User: My target is deoxycytidylate deaminase from a Mycobacterium phage: MSRPDWDEYFLGIATAAAQRSDCERSKVGAVVVKDRRVRGTGYNGAPAGAAGCSTCPRRLSGAVPGVSDYSSGATRCVAVHAEANALLYCDREDLIGATLYVTREPCYACSNLIAASGIERVVYPKES

My starting design is an antibody Fv: VH: QITLKESGPTLVKPTQTLTLTCTFSGFSLGIFDEADSWIRQPPGKALEWLASILFMDKNKYNPSLKSRLTVTKDTSKNQVVLTMTNMDPVDTATYYCAREESTYFEYWGQGTLVTVSS VL: DIQMTQSPSSLSTSVGDRVTITCRASQDNKGYVAWYQQKPGKAPKLLIYDDDKLQSGVASRFSGSGSGTDFTFTISSLQPEDVATYFCQQYKDSIYTFGQGTKLEIK

In silico complex, binder last:
Amino acid sequence: MSRPDWDEYFLGIATAAAQRSDCERSKVGAVVVKDRRVRGTGYNGAPAGAAGCSTCPRRLSGAVPGVSDYSSGATRCVAVHAEANALLYCDREDLIGATLYVTREPCYACSNLIAASGIERVVYPKES
Amino acid sequence: QITLKESGPTLVKPTQTLTLTCTFSGFSLGIFDEADSWIRQPPGKALEWLASILFMDKNKYNPSLKSRLTVTKDTSKNQVVLTMTNMDPVDTATYYCAREESTYFEYWGQGTLVTVSS
Amino acid sequence: DIQMTQSPSSLSTSVGDRVTITCRASQDNKGYVAWYQQKPGKAPKLLIYDDDKLQSGVASRFSGSGSGTDFTFTISSLQPEDVATYFCQQYKDSIYTFGQGTKLEIK
């Protein structure tokens, strides 16, 4: 049995990072990789200094994960996305030309941030 | 099943601009899709990577040819377009489009031979 | 610039023989080497990725190995259908670089 390929391996690390998420409905992890080394990790969570998941409007509204609107109204999610957190806490030099691994497809709202960061490739499980 | 097909002129004159289109089927070009690339092969010679288009229309180019190349993506048509300016007889080659999985080209079109001659 | 130097440029051998083709990278590669087969008039076909991983649907007689700057592609027992040109490919610093190819023929 051979070792996992590199994408499988780093998605596994992103999955481990997701375990630190305080979101009880959807746990997402992300890692930034360059030259086969993890340069940064992230998971989704409420902004620093904000209340955690237990008071999140989306959770309190009974929103359906993946279905209810994430960005507005009573179902909105206030958490910082895993992909954004991974980028925020990664050195700029390590972002340029790097690969971002995320445990689910990145949200559209993060797309401009990811593009501007210097990330060259985005990998996520495609189990649509 | 994923397929790729190159289309465009098979004969161009020196100094003209080449425009080639790659049409994909069997998948859609989404925001974060894997890179799609153009690669050429002069008759009897090595493959040469030309350009890739990445997510959010980001581009990368072979540095030796960068000033002559433009690659764009039209997600609504599932197409990637290569433009190469100032063609010369040494640019005679079979031009392939390919889909990049990670850092490898798993899916290839059949290629189109472009001849540059006066 | 990263260059891949492939050897030999051509090789003629017998059915059943072990075939070895090498590629040397001009700089230390951090593990992104692939090998392709190309038959006349056809597009390349990916055989080996991530240095030593066999692509799905590819016969087990094909293998890859190596690290750093030295990479090897092997056919354990040459078959008639393996007559082709073989290329290595490296990805490094956002650039794809191909070896010049090895033309494999049967005696």
């Amino acid at each position: 049995m051979s070792r996992p390929d590199w994408d499988e391996y780093f998605l596994g690390i992103a999955t481990a990072a997701a375990q630190r998420s305080d979101c009880e409905r959807s746990k997402v992890g992300a890692v930034v990789v360059k030259d086969r080394r993890v340069r940064g990790t992230g998971y989704n969570g409420a902004p620093a200094g904000a209340a955690g998941c237990s008071t999140c409007p989306r959770r309190l509204s009974g929103a359906v994960p993946g279905v209810s609107d994430y960005s507005s109204g009573a179902t909105r999610c206030v958490a910082v996305h895993a992909e954004a957190n991974a980028l925020l806490y990664c050195d700029r030099e390590d972002l340029i030309g790097a690969t971002l691994y995320v445990t689910r497809e990145p949200c559209y709202a993060c797309s401009n941030l990811i593009a501007a960061s210097g990330i060259e490739r985005v990998v996520y499980p495609k189990e649509s | 099943q994923i397929t790729l097909k190159e289309s465009g002129p098979t004969l161009v004159k020196p100094t003209q601009t080449l425009t080639l289109t790659c049409t994909f089927s069997g998948f859609s070009l989404g925001i974060f899709d894997e890179a799609d690339s153009w690669i050429r092969q002069p008759p009897g010679k090595a493959l040469e990577w030309l350009a890739s288009i990445l997510f959010m229309d980001k581009n990368k180019y072979n540095p030796s040819l960068k000033s002559r190349l433009t690659v764009t993506k039209d997600t609504s048509k599932n197409q990637v377009v290569l433009t190469m300016t100032n063609m010369d007889p040494v640019d005679t080659a079979t031009y392939y489009c390919a889909r990049e999985e990670s850092t490898y080209f798993e899916y290839w079109g059949q290629g189109t031979l472009v001849t540059v001659s006066s | 610039d990263i260059q891949m130097t492939q050897s030999p440029s051509s090789l003629s051998t017998s059915v059943g023989d072990r075939v070895t083709i090498t590629c040397r990278a001009s700089q230390d590669n951090k593990g992104y080497v692939a090998w392709y087969q190309q038959k006349p008039g056809k597009a390349p076909k990916l055989l080996i990725y991530d240095d030593d991983k066999l692509q799905s649907g590819v016969a087990s007689r094909f293998s890859g190995s190596g690290s750093g700057t030295d990479f090897t592609f092997t056919i354990s027992s040459l078959q008639p259908e393996d007559v082709a040109t073989y290329f290595c490919q490296q990805y490094k610093d956002s650039i794809y670089t191909f070896g010049q190819g090895t033309k494999l023929e049967i005696k």

How does it sit on the target?

Reply: Every structure and binding effect described here is computed, not measured. Numbering runs sequentially along each chain, and antibody residues are marked heavy or light.

Heavy Phe32 in CDR-H1, with heavy Phe55 and Met56 in CDR-H2, covers a patch that includes target Ser111, Ile114, Ala115 and Val122. Heavy Lys60, light Tyr91 and light Ser94 make polar contacts with target Glu120, while CDR-L1 lies against target Trp6 and Arg36.

User: Give me a call on heavy phenylalanine 32 to tyrosine: keep, cut, or indifferent?

Reply: Cut; predicted binding worsens sharply. The phenylalanine rests against target Pro106, Ser111, Val122 and Tyr124. Tyrosine adds only a hydroxyl, but the variant has no reliable modelled placement, so contacts cannot explain the loss.

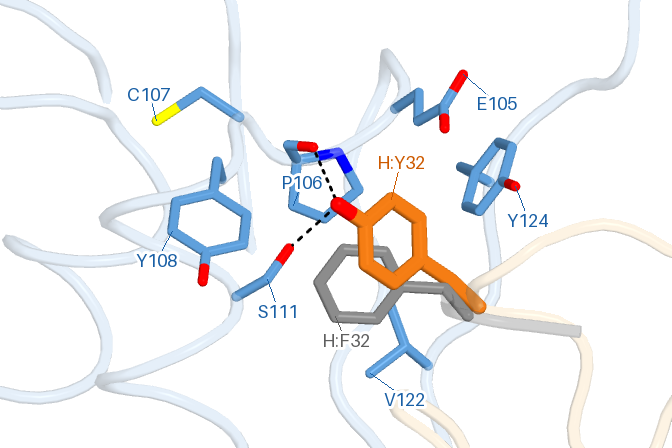
Heavy phenylalanine 32 (gray) to tyrosine (orange), with target residues including Pro106, Ser111 and Tyr124 in blue. Throughout, dashed lines are the polar contacts of just the one model drawn; some don't hold up in repeat predictions, and the text doesn't count them.

User: Is affinity intact if that swap comes with light lysine 30 to isoleucine, light tyrosine 32 to phenylalanine and light valine 33 to leucine?

Reply: Predicted affinity actually increases, and this becomes the parent sequence. Heavy Tyr32 lies against target Glu105 and hydrogen bonds to target Ser111 and the Pro106 backbone. Light Ile30 keeps a backbone hydrogen bond to target Arg36 and adds packing there and on Asp35. Light Phe32 holds target Arg36 but leaves Trp6, and light 33 has no lasting contact before or after. The tyrosine's effect seems to depend on the light swaps, though no single swap can take the credit.

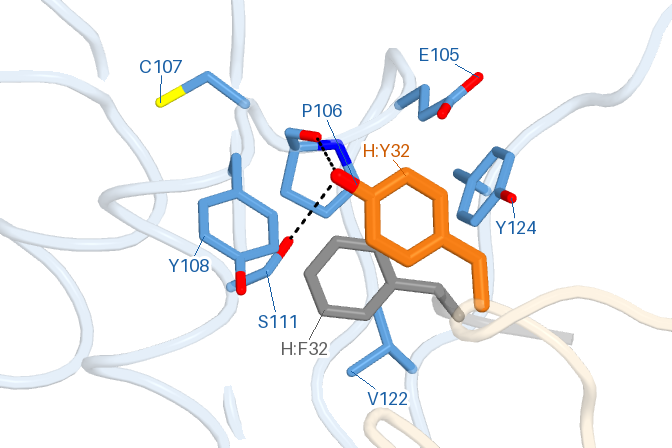
Heavy phenylalanine 32 to tyrosine, with target Glu105, Pro106 and Ser111.

User: Is the binder tighter or looser with heavy tyrosine 32 to phenylalanine, heavy glutamate 34 to tyrosine, light phenylalanine 32 to tryptophan and light aspartate 51 to glutamate?

Reply: Neither; modelled affinity about matches the parent sequence, which stays. Heavy Phe32 trades hydrogen bonds for wider packing that reaches target Ile114, Val122 and Tyr124, while heavy 34 loses its salt bridge to target Arg121. Light Trp32 still meets target Arg36, and light Glu51 grazes target Trp6. Gains and losses may cancel.

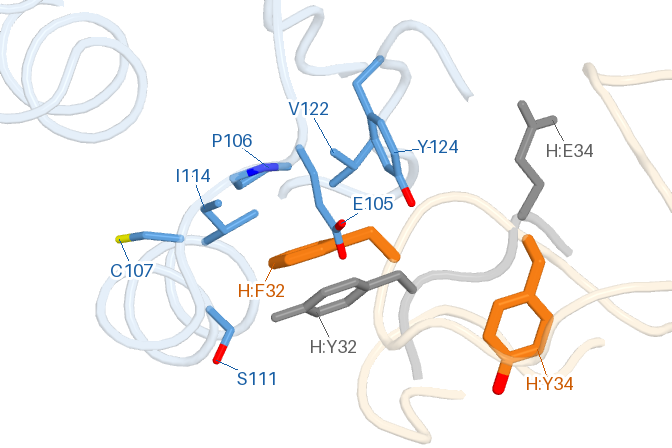
Heavy tyrosine 32 to phenylalanine and glutamate 34 to tyrosine, with target Pro106, Ser111 and Val122.

User: Suppose I introduce heavy lysine 58 to arginine, light glycine 31 to aspartate, light phenylalanine 32 to methionine and light lysine 53 to valine. What happens?

Reply: Predicted binding decreases greatly, so the swaps are dropped. In the parent sequence, heavy Lys58 and light Lys53 hydrogen bond to the target backbone at Ala115 and Arg3, and light Gly31 and Phe32 hold target Arg36. Without a trustworthy model of the new complex, the cause is unclear.

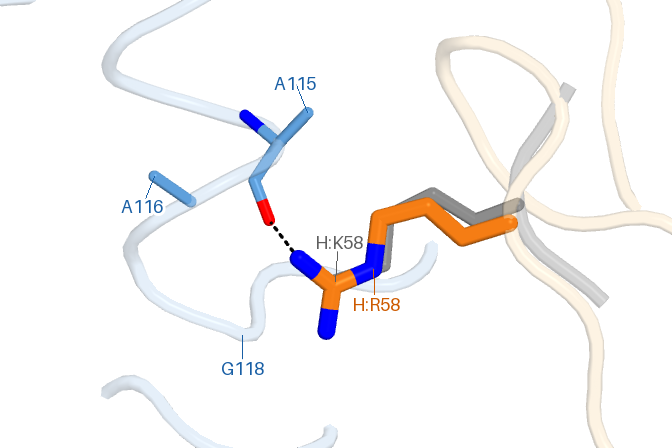
Heavy lysine 58 to arginine, with target Ala115, Ala116 and Gly118.

User: Keep or cut heavy phenylalanine 55 to asparagine?

Reply: Cut; computed binding is far worse. The ring covers target Ser111, Ile114 and Val122. The variant's placement is uncertain, but a small polar amide is probably a poor cover for this largely hydrophobic patch.

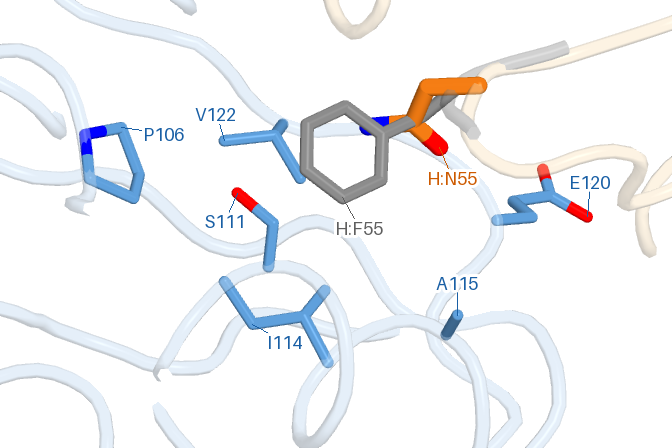
Heavy phenylalanine 55 to asparagine, with target Ser111, Ile114 and Val122.

User: Does light isoleucine 30 to phenylalanine leave affinity intact?

Reply: Affinity is predicted to rise, and the swap is carried forward. Isoleucine leans on target Asp35 and Arg36, whereas phenylalanine leans only on Asp35, keeping the backbone hydrogen bond to Arg36. The flat ring may fit this loop better, though no new contact accounts for the gain.

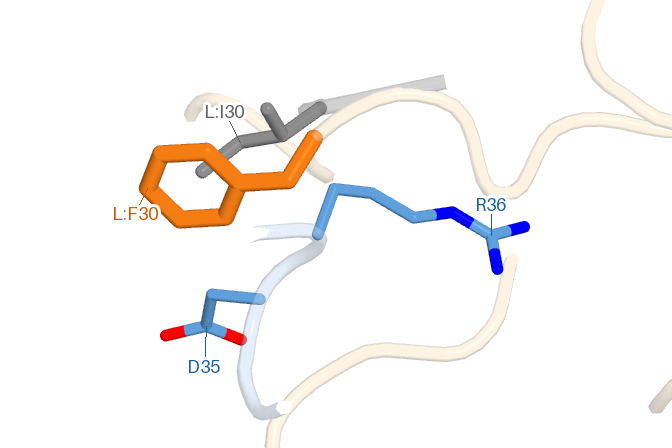
Light isoleucine 30 to phenylalanine, with target Asp35 and Arg36.

User: Relative to the parent sequence, is light glycine 31 to aspartate tighter or looser?

Reply: Looser, by prediction, so glycine stays. Aspartate preserves the backbone bond to target Arg36 and adds contact with Trp6, but heavy Tyr32 loses its hydrogen bonds to target Pro106, Cys107 and Ser111. A side chain here may shift how the whole antibody sits.

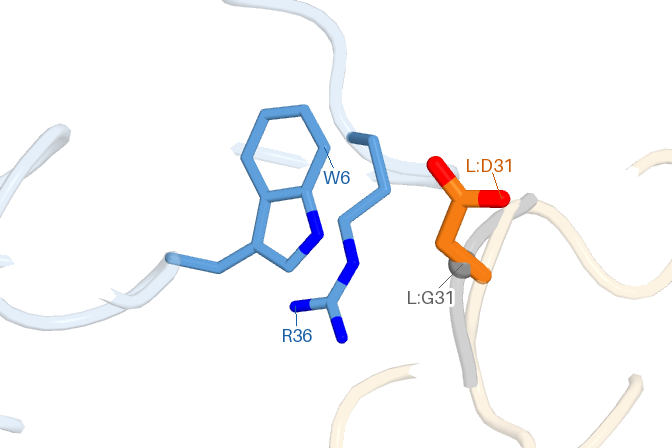
Light glycine 31 to aspartate, with target Trp6 and Arg36.

User: What happens with heavy lysine 58 to arginine alone?

Reply: Predicted binding stays put, and lysine remains. Both long, positive side chains lie against target Ala115 and hydrogen bond to its backbone. Arginine alone therefore seems unlikely to explain the earlier combined loss.

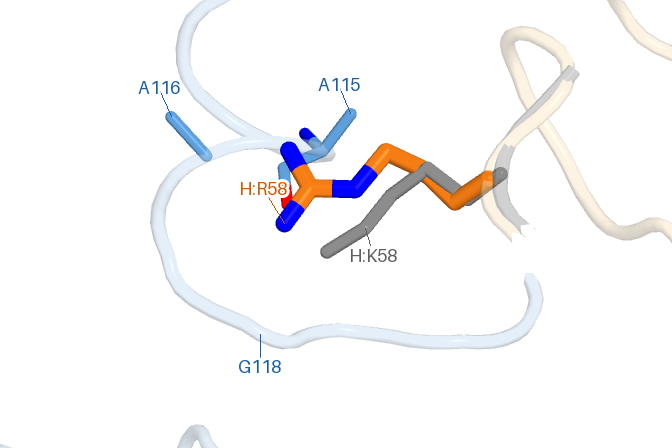
Heavy lysine 58 to arginine, shown with target Ala115, Ala116 and Gly118.

User: What is your call on heavy threonine 103 to glutamate?

Reply: Indifferent; computed binding is flat, so threonine stays. This CDR-H3 residue goes from brushing target Arg121 to forming salt bridges with Arg121 and Arg36. It also sits near target Asp7, whose like charge may offset the benefit.

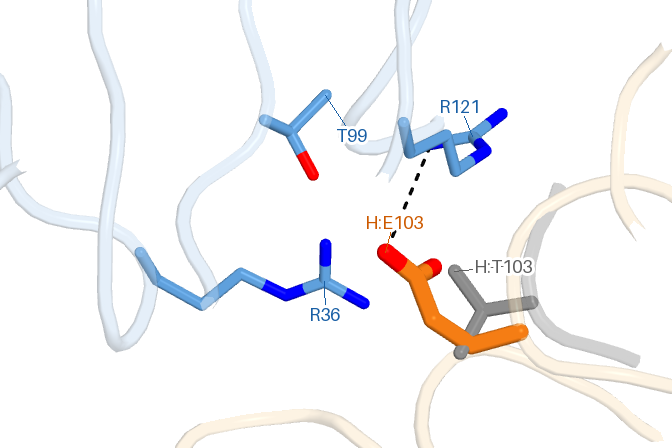
Heavy threonine 103 to glutamate, with target Arg36, Thr99 and Arg121.

User: Does light tyrosine 49 to lysine leave affinity intact?

Reply: Predicted affinity increases slightly, and lysine joins the parent sequence. The framework tyrosine rests on target Asp5 and hydrogen bonds to it, while lysine hardly reaches it. Light Phe30 also loses its backbone bond to target Arg36. However, light Asp50 no longer sits close to target Asp5, so reduced repulsion may explain the small gain.

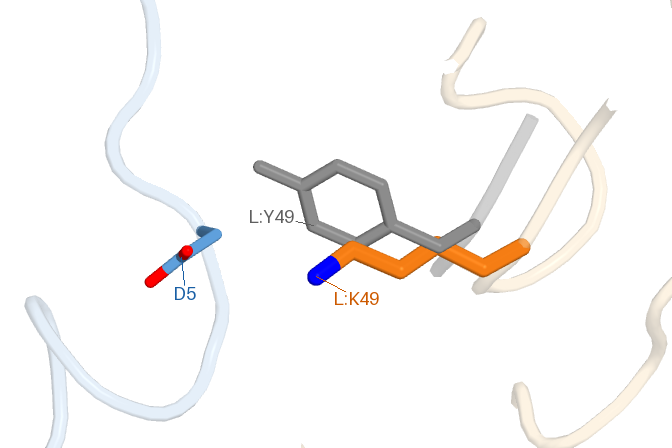
Light tyrosine 49 to lysine, with target Asp5.

User: Is light phenylalanine 30 back to isoleucine tighter or looser?

Reply: Looser in the model, so phenylalanine stays. Isoleucine gives up the contact with target Asp35 and only skims Arg36, and light Lys92 loses its salt bridge to target Asp35. New CDR-H3 contacts with target Arg121 apparently do not compensate. The ring is favored in both directions of this swap.

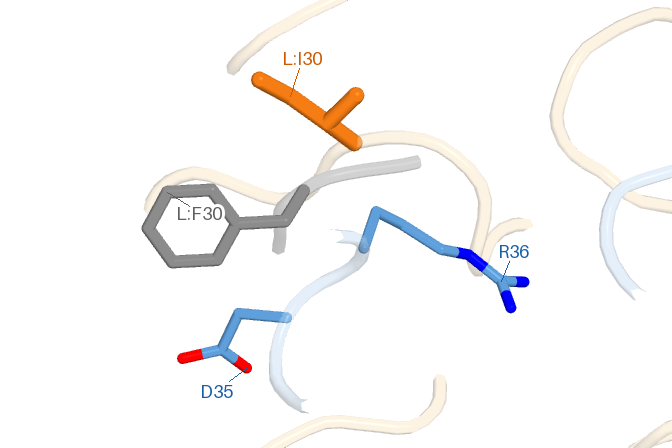
Light phenylalanine 30 to isoleucine, with target Asp35 and Arg36.

User: If I introduce light phenylalanine 32 to methionine, what happens?

Reply: Binding is expected to decrease slightly, and the swap is dropped. Both side chains lie against target Arg36, but with methionine, light Gly31 loses its backbone bond to that residue. A rigid ring may steady the arginine better than a flexible chain.

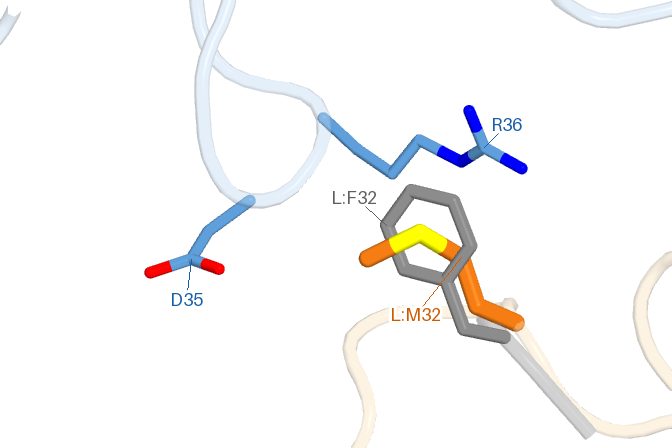
Light phenylalanine 32 to methionine, with target Asp35 and Arg36.

User: Give me a call on these heavy swaps together: tyrosine 32 to isoleucine, glutamate 34 to tyrosine, leucine 54 to asparagine and serine 102 to aspartate.

Reply: Cut; predicted binding is much worse, with no dependable bound structure. The swaps remove the side chains that engage target Ser111, Arg121, Glu120 and Asp7, respectively. Heavy Asp102 might repel target Asp7 where serine offers a hydrogen bond, but the effects cannot be separated.

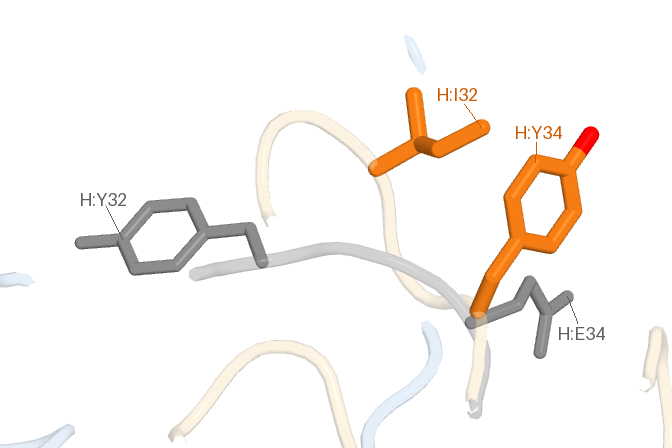
Heavy tyrosine 32 to isoleucine and glutamate 34 to tyrosine, with the old binder overlaid on the new pose and no target residue near enough to draw.

User: Now that the parent sequence carries light Lys49, does heavy threonine 103 to glutamate leave affinity intact?

Reply: Yes, modelled affinity is about the same, and threonine again stays. Threonine just reaches target Arg121, and this time glutamate only grazes target Arg36, Thr99 and Arg121, forming no salt bridge. Heavy Ser102 gains a hydrogen bond to target Arg121 while light Lys92 loses its salt bridge to target Asp35, which may be an even trade.

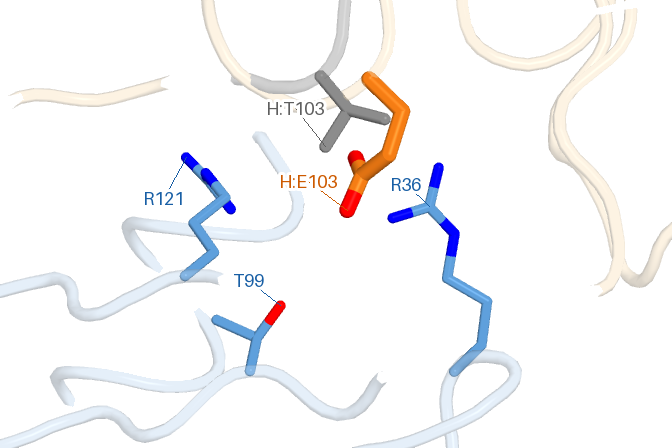
Heavy threonine 103 to glutamate, shown with target Arg36, Thr99 and Arg121.

User: Is the binder tighter or looser after heavy methionine 56 to aspartate, heavy serine 102 to aspartate, light lysine 53 to valine and light isoleucine 95 to proline?

Reply: Far looser, by prediction, and the parent sequence stands. Heavy Met56 spans target Tyr108, Ser111, Asn112 and Ala115, and heavy Ser102 bonds to target Asp7, while the two light residues make little or no contact. That makes the new aspartates plausible causes, although proline could reshape CDR-L3. The variant's placement is too uncertain to tell.

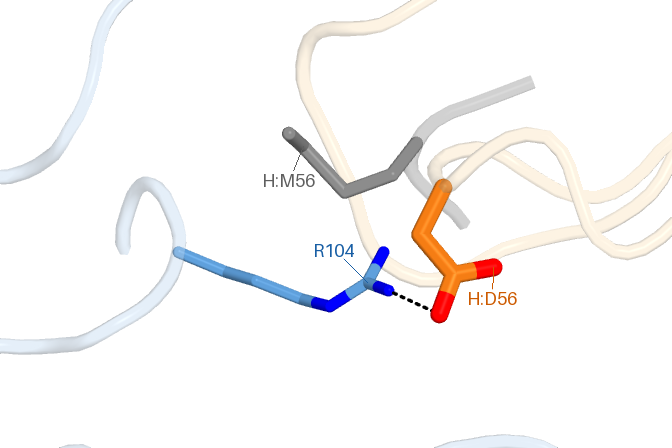
Heavy methionine 56 to aspartate, with the old binder overlaid on the new pose and target Arg104 drawn.

User: Which design is best overall?

Reply: The one that takes in light Lys49: VH: QITLKESGPTLVKPTQTLTLTCTFSGFSLGIYDEADSWIRQPPGKALEWLASILFMDKNKYNPSLKSRLTVTKDTSKNQVVLTMTNMDPVDTATYYCAREESTYFEYWGQGTLVTVSS VL: DIQMTQSPSSLSTSVGDRVTITCRASQDNFGFLAWYQQKPGKAPKLLIKDDDKLQSGVASRFSGSGSGTDFTFTISSLQPEDVATYFCQQYKDSIYTFGQGTKLEIK

It differs from the start at heavy Tyr32 and light Phe30, Phe32, Leu33 and Lys49. Its predicted binding is far better, and its interface is modelled with confidence.

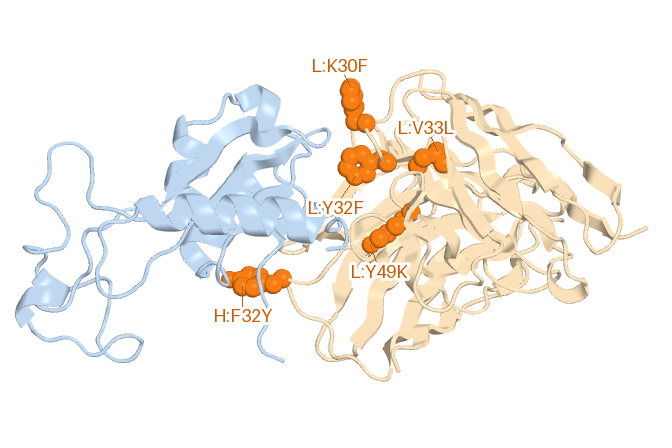
The whole final complex, with the target in pale blue, the binder in pale orange and the side chains that differ from the start as orange spheres.

User: So what does this target want from a binder?

Reply: The predictions favor hydrophobic cover over the target helix around Ser111 and nearby Val122, supplied by heavy Phe55 and probably Met56. Heavy Tyr32 adds hydrogen bonds there, but succeeds only alongside the CDR-L1 swaps. Against target Asp35 and Arg36, they favor aromatic rings at light 30 and 32 with glycine between them, and near target Asp5 they slightly prefer lysine to tyrosine at light 49.

The best model also has polar partners for the target's charges: heavy Lys60 and light Tyr91 and Ser94 for Glu120, heavy Glu34 for Arg121, heavy Ser102 for Asp7, light Asp50 for Arg36 and light Lys92 for Asp35. None of these is varied alone.

The predictions argue against asparagine at heavy 55, aspartate at light 31, a return to isoleucine at light 30 and, mildly, methionine at light 32. Aspartate at heavy 56 or 102 is suspect, though seen only in combined swaps. Arginine at heavy 58 and glutamate at heavy 103 bring no computed gain.